# Shaping a nanobody against L-rhamnose mutarotase

Our target was L-rhamnose mutarotase from Actinomycetota, an enzyme that interconverts the α and β forms of L-rhamnose. The site combined a long loop near its C-terminus with neighbouring helices and a strand.

Here is the target: MERMCFKFEIHSGTEEVYERAHNEIWPEFAEAILEVGYRNYSLFRRGTEIICYCECIPDIATAQTKMKENYSHLVERWNKEMEPLITKMTDNEGNLFTYDLIWHLNVDAEKL

And here is the starting nanobody: QVQLVESGGGLVQAGDSLRLSCAASGRTFIVQVMGWFRQAPGKERERVASIVTWMDSIDYADSVKGRFTISRDNAKRTLYLQMNTLKPEDTAVYYCAANDQGGVWYWGQGTQVTVSS

Predicted structure:
């Protein structure tokens, strides 16, 4: 399992639209997200800043690849809904605003 | 790893259009961002346009907005840059680049674009 954390910006004035789109997420899109291996997919907002956290089973590359290969039609439809809302995904040099996992408190299997 | 090969550069006149292509090969499934960068003589390399591959989020440098269009063809593993209304200040070596999940950048060899007045 791998953990992913990154941020992006939405347009000022689109906060409620963005939040509603996720609260009313298409059931088939939510099922696809889970089927490809995303877990605990979470969005946090402060002003126009969105932080995304999720967990990927078995890893990020596998989940993202499955999503692209098996559900490209859903991804394309969703991205068209999101495009007018999202303003900035990368810095001026093209780097995603990703966060390194620097620490995680493991619950050891020894407790079972 | 990812290999990138640019093509489509050349000498054109101000006001002309040019289309650059970038063929990607290797472990392209690890790529999260693809883009075009350029470097003019005596200047630092700058981003021209980029796309987040899993979200199709596009960013342009202010100097090219409305004139340049980035696009891609996933079936052909090809990234494009359509450059319209070219200006002498667009003269540079243009590089295709890709960023992987670990933040590592892969670069093409570059293709020269020269815009004469």
């Amino acid at each position: 399992m791998e953990r992913m954390c990154f941020k992006f910006e939405i347009h000022s004035g689109t906060e409620e639209v963005y939040e509603r789109a996720h609260n009313e997420i298409w059931p088939e899109f939510a099922e696809a997200i889970l089927e490809v291996g995303y877990r605990n997919y979470s969005l946090f907002r402060r002003g126009t800043e969105i932080i995304c956290y999720c967990e990927c089973i078995p890893d990020i590359a596998t989940a993202q690849t499955k999503m692209k290969e098996n559900y490209s039609h859903l991804v394309e439809r969703w991205n068209k809904e999101m495009e007018p809302l999202i303003t900035k995904m990368t810095d001026n040099e093209g780097n995603l605003f990703t966060y390194d996992l620097i620490w995680h408190l493991n619950v050891d299997a020894e407790k079972l | 790893q990812v290999q990138l090969v640019e093509s489509g550069g050349g000498l054109v006149q101000a006001g002309d259009s040019l289309r650059l292509s970038c063929a990607a090969s290797g472990r392209t499934f690890i790529v999260q961002v693809m883009g075009w960068f350029r470097q003019a003589p005596g200047k630092e390399r700058e981003r021209v346009a980029s796309i987040v591959t899993w979200m199709d989020s596009i960013d342009y440098a202010d100097s090219v907005k409305g004139r340049f269009t980035i696009s891609r063809d996933n079936a052909k593993r090809t990234l494009y840059l359509q450059m319209n209304t070219l200006k002498p200040e667009d003269t540079a070596v243009y590089y295709c680049a890709a960023n992987d999940q670990g933040g590592v950048w892969y670069w093409g060899q570059g293709t020269q674009v020269t815009v004469s007045s």

Numbering runs sequentially along each chain and follows no antibody scheme. Every structure and binding effect here was computed, not measured.

At the start, the nanobody's CDR2 lay against target F6, N79, M89, T90 and L96, while CDR1 and CDR3 reached both the helix at target A61 and the long loop. Framework residues F37 and R47 also met that loop. Each trial altered the best design so far, which we'll call the working design.

## The CDRs across the site

Trial 1 combined W54E, M55T and N99Q. In CDR2, W54 had rested on target F6 and M89, and M55 on M89, with a backbone hydrogen bond to N79. In CDR3, N99 had grazed target N95. The set was predicted to weaken binding greatly, and no reliable pose emerged. Putting a charge against hydrophobic side chains may have contributed.

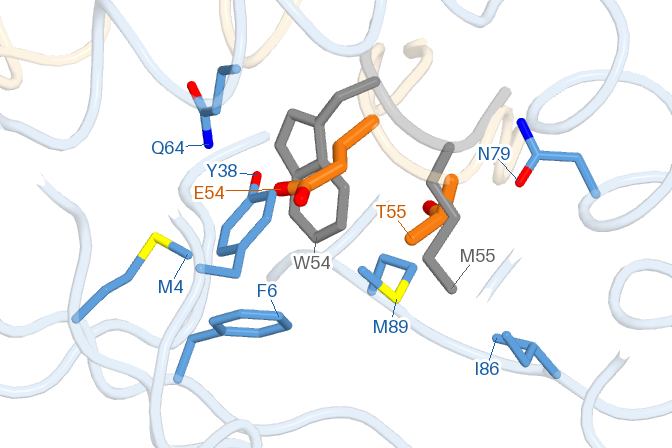
W54E and M55T laid onto the earlier pose near target F6, N79 and M89, with old side chains gray, new ones orange and target residues blue. The close-ups each come from a single predicted structure, whose polar contacts are dashed; the text follows the consensus of the predictions, so the two can differ.

Trial 2 made F29M, W54P and N99T, changing CDR1's contact with target A61 and again the residues facing target F6, M89 and N95. Predicted binding fell sharply, and the nanobody could not be placed with confidence. Proline removes the aromatic surface and restricts the backbone, but we can't single it out.

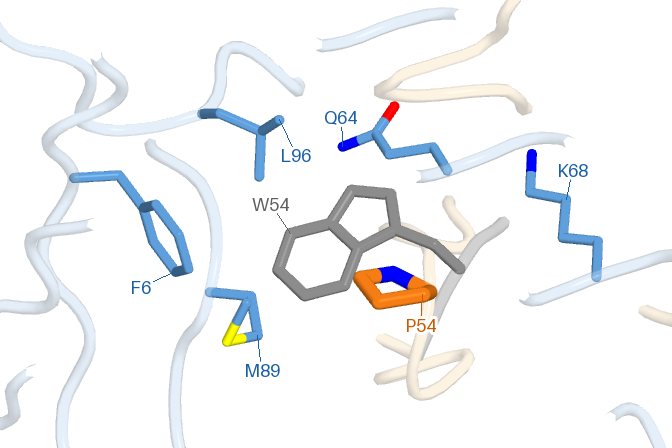
W54P laid onto the earlier pose, beside target F6, M89 and L96.

In trial 3, F29Y, Q32H and S57V replaced residues touching target A61, L96 and M89, respectively. Together they were predicted to weaken binding severely. With no dependable pose, there were no contacts to tell us why.

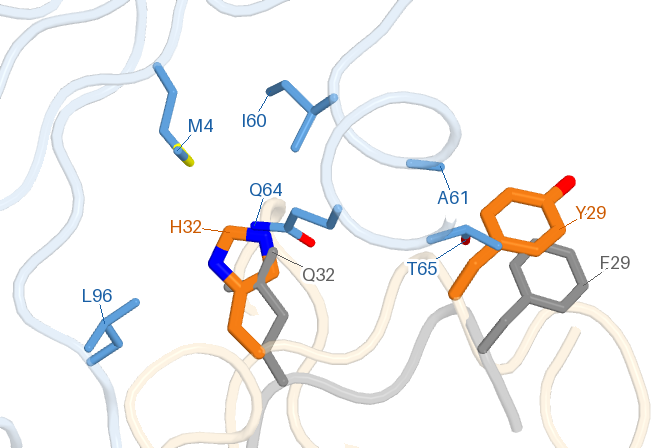
Q32H and F29Y near target A61, Q64 and L96.

Trial 4 tried D59E in CDR2, where the aspartate had hydrogen-bonded to target T90. This substitution was predicted to strengthen binding, and it entered the working design. Glutamate kept that bond, added one to the T90 backbone and formed a salt bridge with target K88. Its extra methylene probably brought the carboxylate within better reach of the loop.

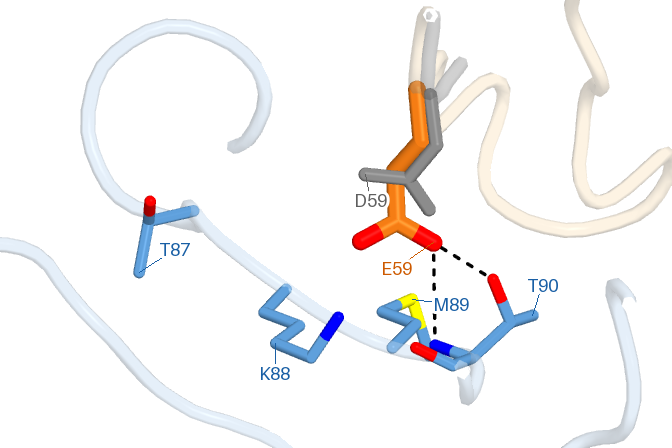
D59E beside target K88, M89 and T90.

Trial 5 made W54F, shrinking the ring that lay on target F6 and M89. Binding was predicted to weaken greatly. Phenylalanine kept F6 but left M89 for target M4, Y38, Y41 and C52, while binder R47 lost its packing against target N92. The smaller ring may have drawn the nanobody into a less favorable position.

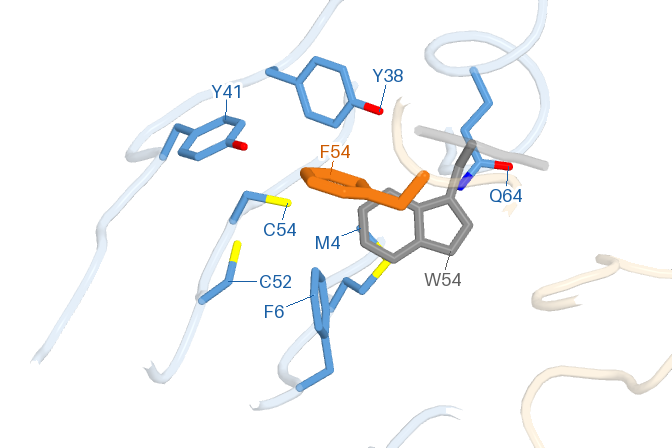
W54F, with the old binder laid onto the new pose, among target M4, F6, Y38, Y41 and C52.

Trial 6 joined W54F with S57Y and Q101F. W54 had touched target F6 and M89, S57 had touched M89, and CDR3's Q101 now lay against target I60 and A61. The trio was predicted to strengthen binding greatly, and all three were carried forward.

Let's follow the rings. F54 met target M4, F6 and L96, with a backbone hydrogen bond to N79. Y57 stretched across target E83 and I86 through M89, hydrogen-bonding to the backbone of I86 and T87. F101 covered target M4, I60 and Q64, although binder V33 lost target L96. Since W54F alone had been unfavorable, the gain presumably depended on one or both of its companions.

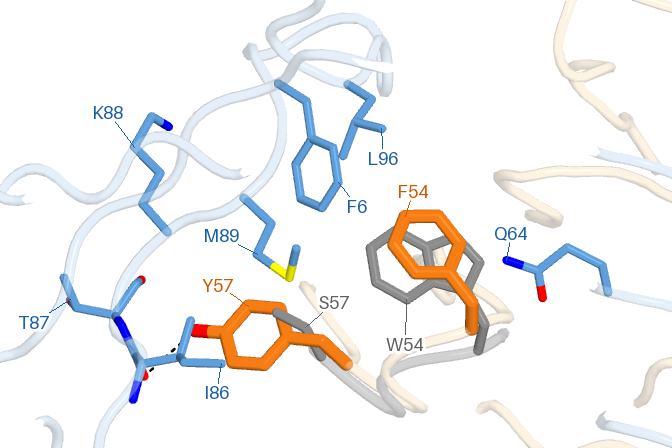
W54F and S57Y with target F6, I86, T87, M89 and L96.

## Along the long loop and its neighbouring helices

Trial 7 introduced Q32E, D56I and F101L. Q32 had touched target L96, CDR2's D56 had hydrogen-bonded to target N79, and F101 had covered target M4, I60 and Q64. Much weaker binding was predicted, with no trustworthy pose. Losing either the polar bond or the ring could have mattered, as could the new charge.

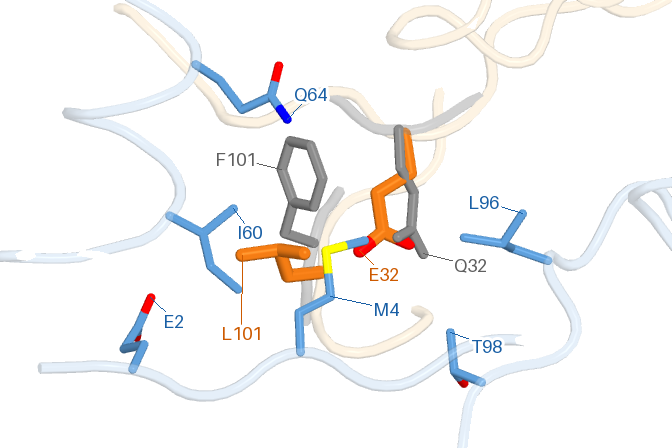
F101L and Q32E laid onto the earlier pose, near target M4, I60, Q64 and L96.

Trial 8, Y57P, replaced the tyrosine spanning target E83 and I86 through M89. It was predicted to weaken binding greatly. Proline retained only M89, and contacts shifted elsewhere, with binder R47 losing target D91 and N92. Proline has neither tyrosine's reach nor a hydrogen-bond donor, which likely explained the loss.

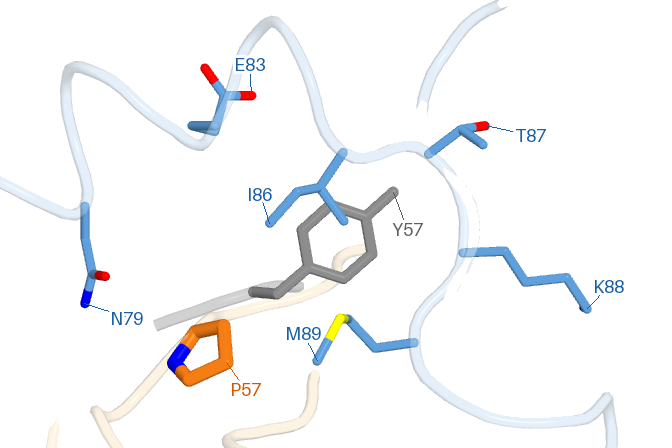
Y57P against target E83 and I86 through M89.

In trial 9, N99Q lengthened the CDR3 residue that grazed target N95. The prediction was for weaker binding. Glutamine did hydrogen-bond to target N95 and the L96 backbone, but binder F54 lost L96, and binder R47 lost target D91 and N92. The local gains apparently came at the expense of the wider fit.

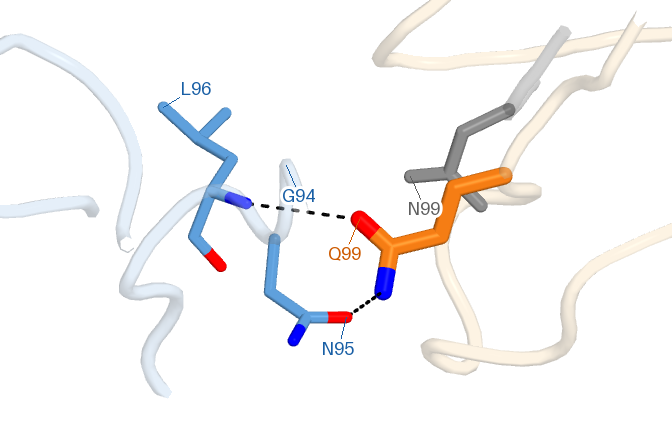
N99Q beside target G94, N95 and L96.

Trial 10 made S50Q in CDR2, where serine had only brushed target T90. Modelled binding weakened sharply. Glutamine packed against T90 and hydrogen-bonded to it, yet binder Y57 lost its contact with target K88 and its bond to I86, and binder R47 lost target N92. The longer side chain may have crowded the loop.

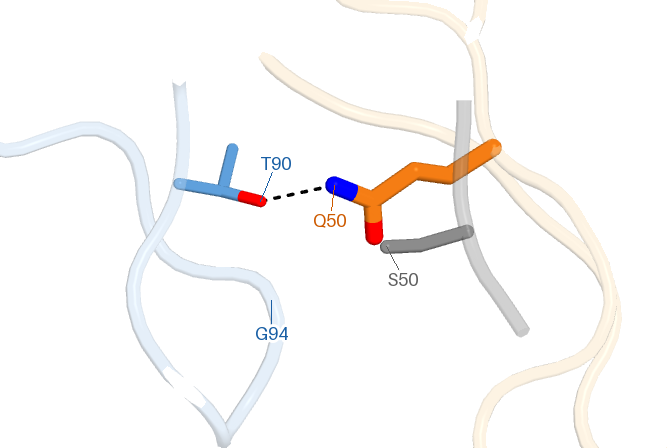
S50Q with target T90 and G94.

Trial 11 took F101L alone, replacing the ring on target M4, I60 and Q64. This was predicted to weaken binding. Leucine only skimmed I60, and binder R47 lost packing against target N92 and G94. Hydrophobicity alone seemed insufficient here without the breadth of a ring.

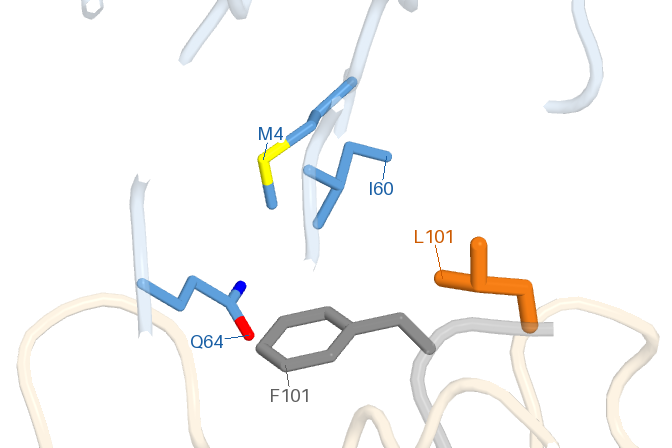
F101L facing target M4, I60 and Q64.

With S50G, trial 12 removed the small side chain next to target T90. Binding was expected to weaken. Glycine made no lasting contact, binder R47 lost target D91 and N92, and binder Y57 lost target K88. Serine may have supported its neighbours while taking up little room.

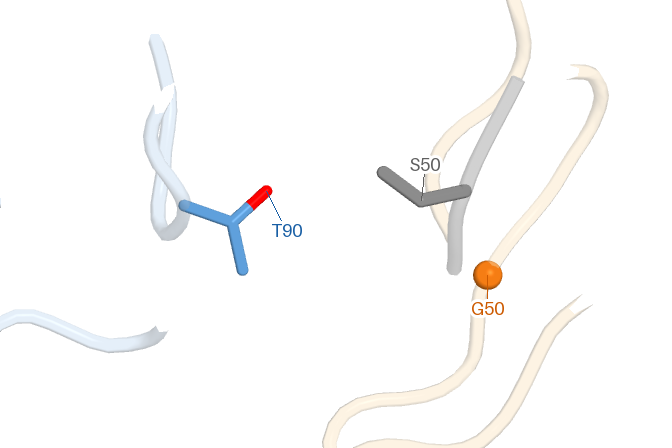
S50G next to target T90.

Trial 13 tried Y57T, again replacing the ring along target E83 and I86 through M89. The substitution was predicted to weaken binding greatly. Threonine reached only M89, and binder E59 lost its bond to the target's T90 backbone. A hydroxyl on so short a side chain apparently could not stand in for tyrosine.

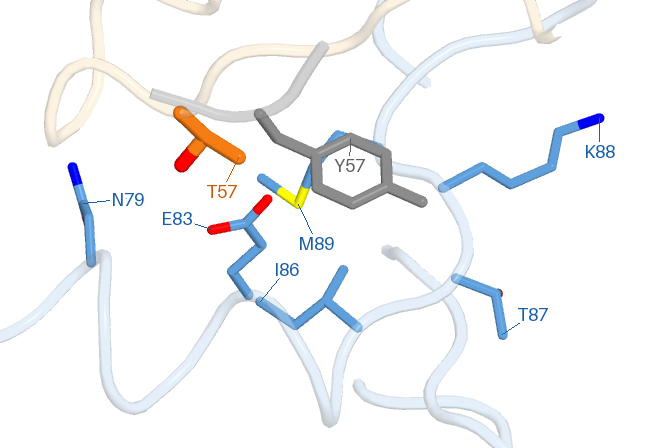
Y57T alongside target E83, I86, T87 and M89.

Trial 14 combined S50P, D56I and Y57R, at positions that had faced target T90, N79 and the stretch around I86, respectively. Predicted binding dropped steeply, leaving no credible pose. Backbone freedom, hydrogen bonding and charge all changed together in CDR2, so the cause stayed unresolved.

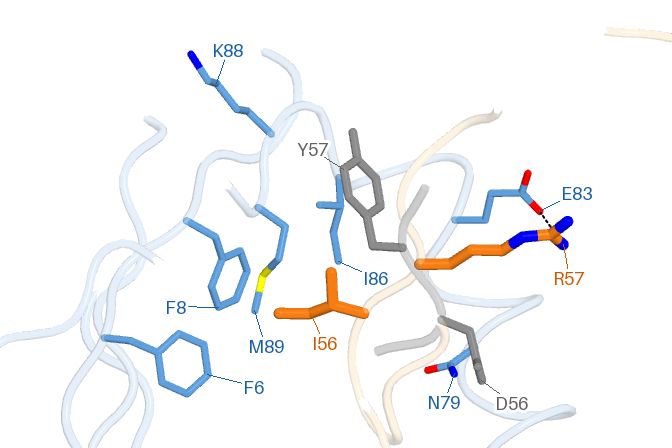
Y57R and D56I near target N79, E83, I86 and M89.

In trial 15, Y57S restored the starting serine in place of the tyrosine bonded to target I86 and T87. It was predicted to weaken binding. Serine touched only target M89, binder F54 lost target M4, and binder R47 came near the like-charged target K88. Lost loop coverage again seemed responsible, though the contacts didn't explain why serine cost less than threonine or proline.

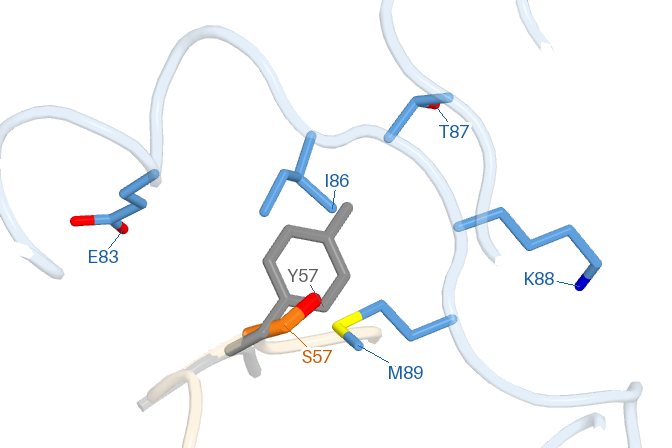
Y57S with target E83 and I86 through M89.

Trial 16, E59D, shortened the side chain that hydrogen-bonded to target T90 and its backbone. Computed binding weakened. Aspartate scarcely reached T90, and binder Y57 lost its bond to target I86. The salt bridge to target K88 was already absent from the working design, so reach toward T90 looked like glutamate's more lasting advantage.

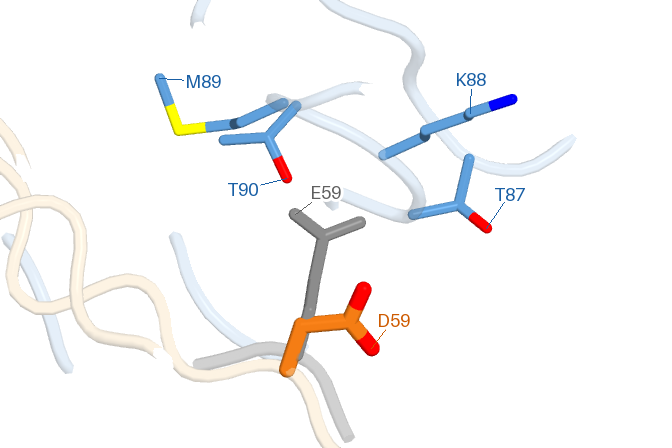
E59D near target K88, M89 and T90.

## The A61 helix and the surface around target L96

Trial 17 brought together I30R, E59K and F101I. CDR1's I30 had rested on target A61 and T65, E59 had bonded to target T90, and F101 had covered target M4, I60 and Q64. The combination was predicted to weaken binding severely, and its pose was uncertain. The new positive charges and the missing ring were all plausible causes.

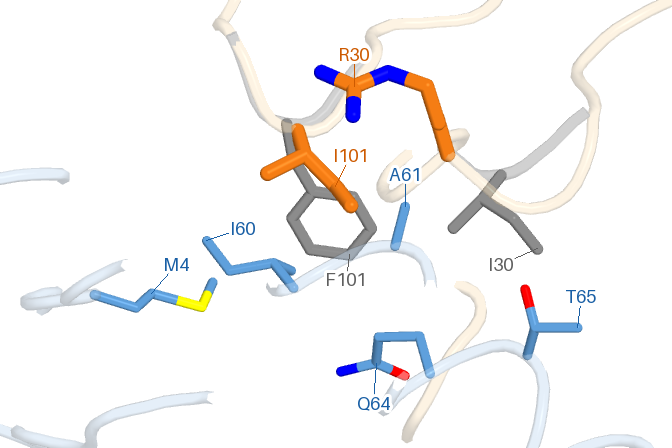
F101I and I30R laid onto the earlier pose, by target M4, I60, A61 and T65.

Trial 18 made V52I, adding one carbon to a CDR2 residue nestled against target M89 and L96. Binding was predicted to weaken greatly. Isoleucine kept both contacts and added target T90, and its CDR2 neighbours gained contacts with target N79. But binder R47 lost target D91, N92 and G94, suggesting that even a little extra bulk shifted the fit along the loop.

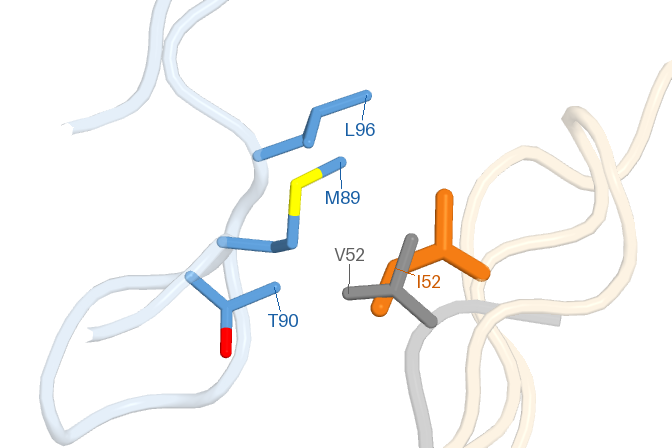
V52I among target M89, T90 and L96.

Trial 19 made Q32R in CDR1, where glutamine had leaned on target L96. This was predicted to strengthen binding, and it joined the working design. Arginine made only glancing contact with target L96 and T98, and binder F54 lost target M4, so the contacts didn't account for the gain.

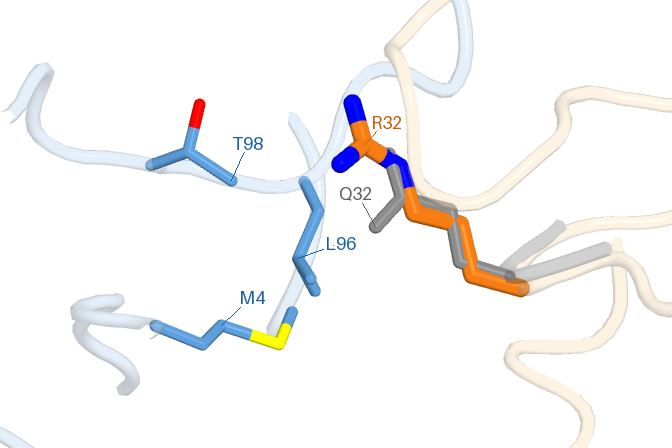
Q32R near target M4, L96 and T98.

## The interface as a whole

The best design overall carried Q32R, W54F, S57Y, D59E and Q101F. Its modelled interface was confident, and it was predicted to bind far more strongly than the start.

Here is its sequence: QVQLVESGGGLVQAGDSLRLSCAASGRTFIVRVMGWFRQAPGKERERVASIVTFMDYIEYADSVKGRFTISRDNAKRTLYLQMNTLKPEDTAVYYCAANDFGGVWYWGQGTQVTVSS

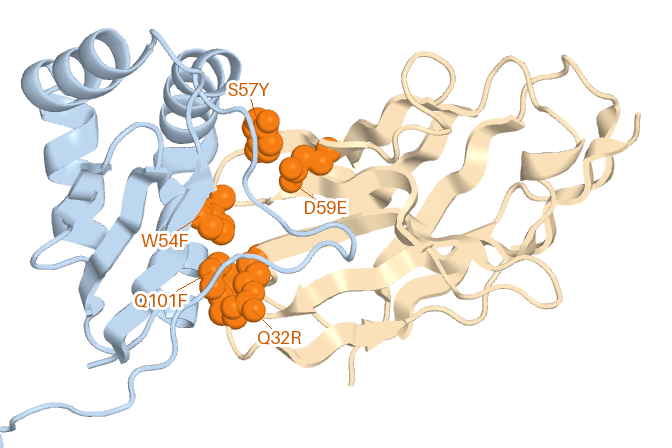
The whole final complex, with the target pale blue, the binder pale orange and side chains that differ from the start as orange spheres.

So what did this target want? Along its long loop, the predictions favored tyrosine at binder position 57, for broad packing and backbone hydrogen bonds, and glutamate at 59, long enough to reach target T90. Binder F37, R47 and W105 held the rest of that loop, and binder D56 bonded to target N79, though none was tested alone.

Against target M4, I60 and Q64, the predictions favored an aromatic ring at binder position 101. A ring at 54 covered target F6, but phenylalanine was favorable only as part of the set with Y57 and F101. Arginine was preferred to glutamine at 32, for reasons that remained unclear.

The predictions argued against short side chains at binder position 57, leucine at 101, glycine at 50, and extra bulk at 50, 52 or 99. Those larger residues each gained contacts of their own while R47 lost some of its hold, so the modelled interface favored additions that left the existing fit along the loop intact.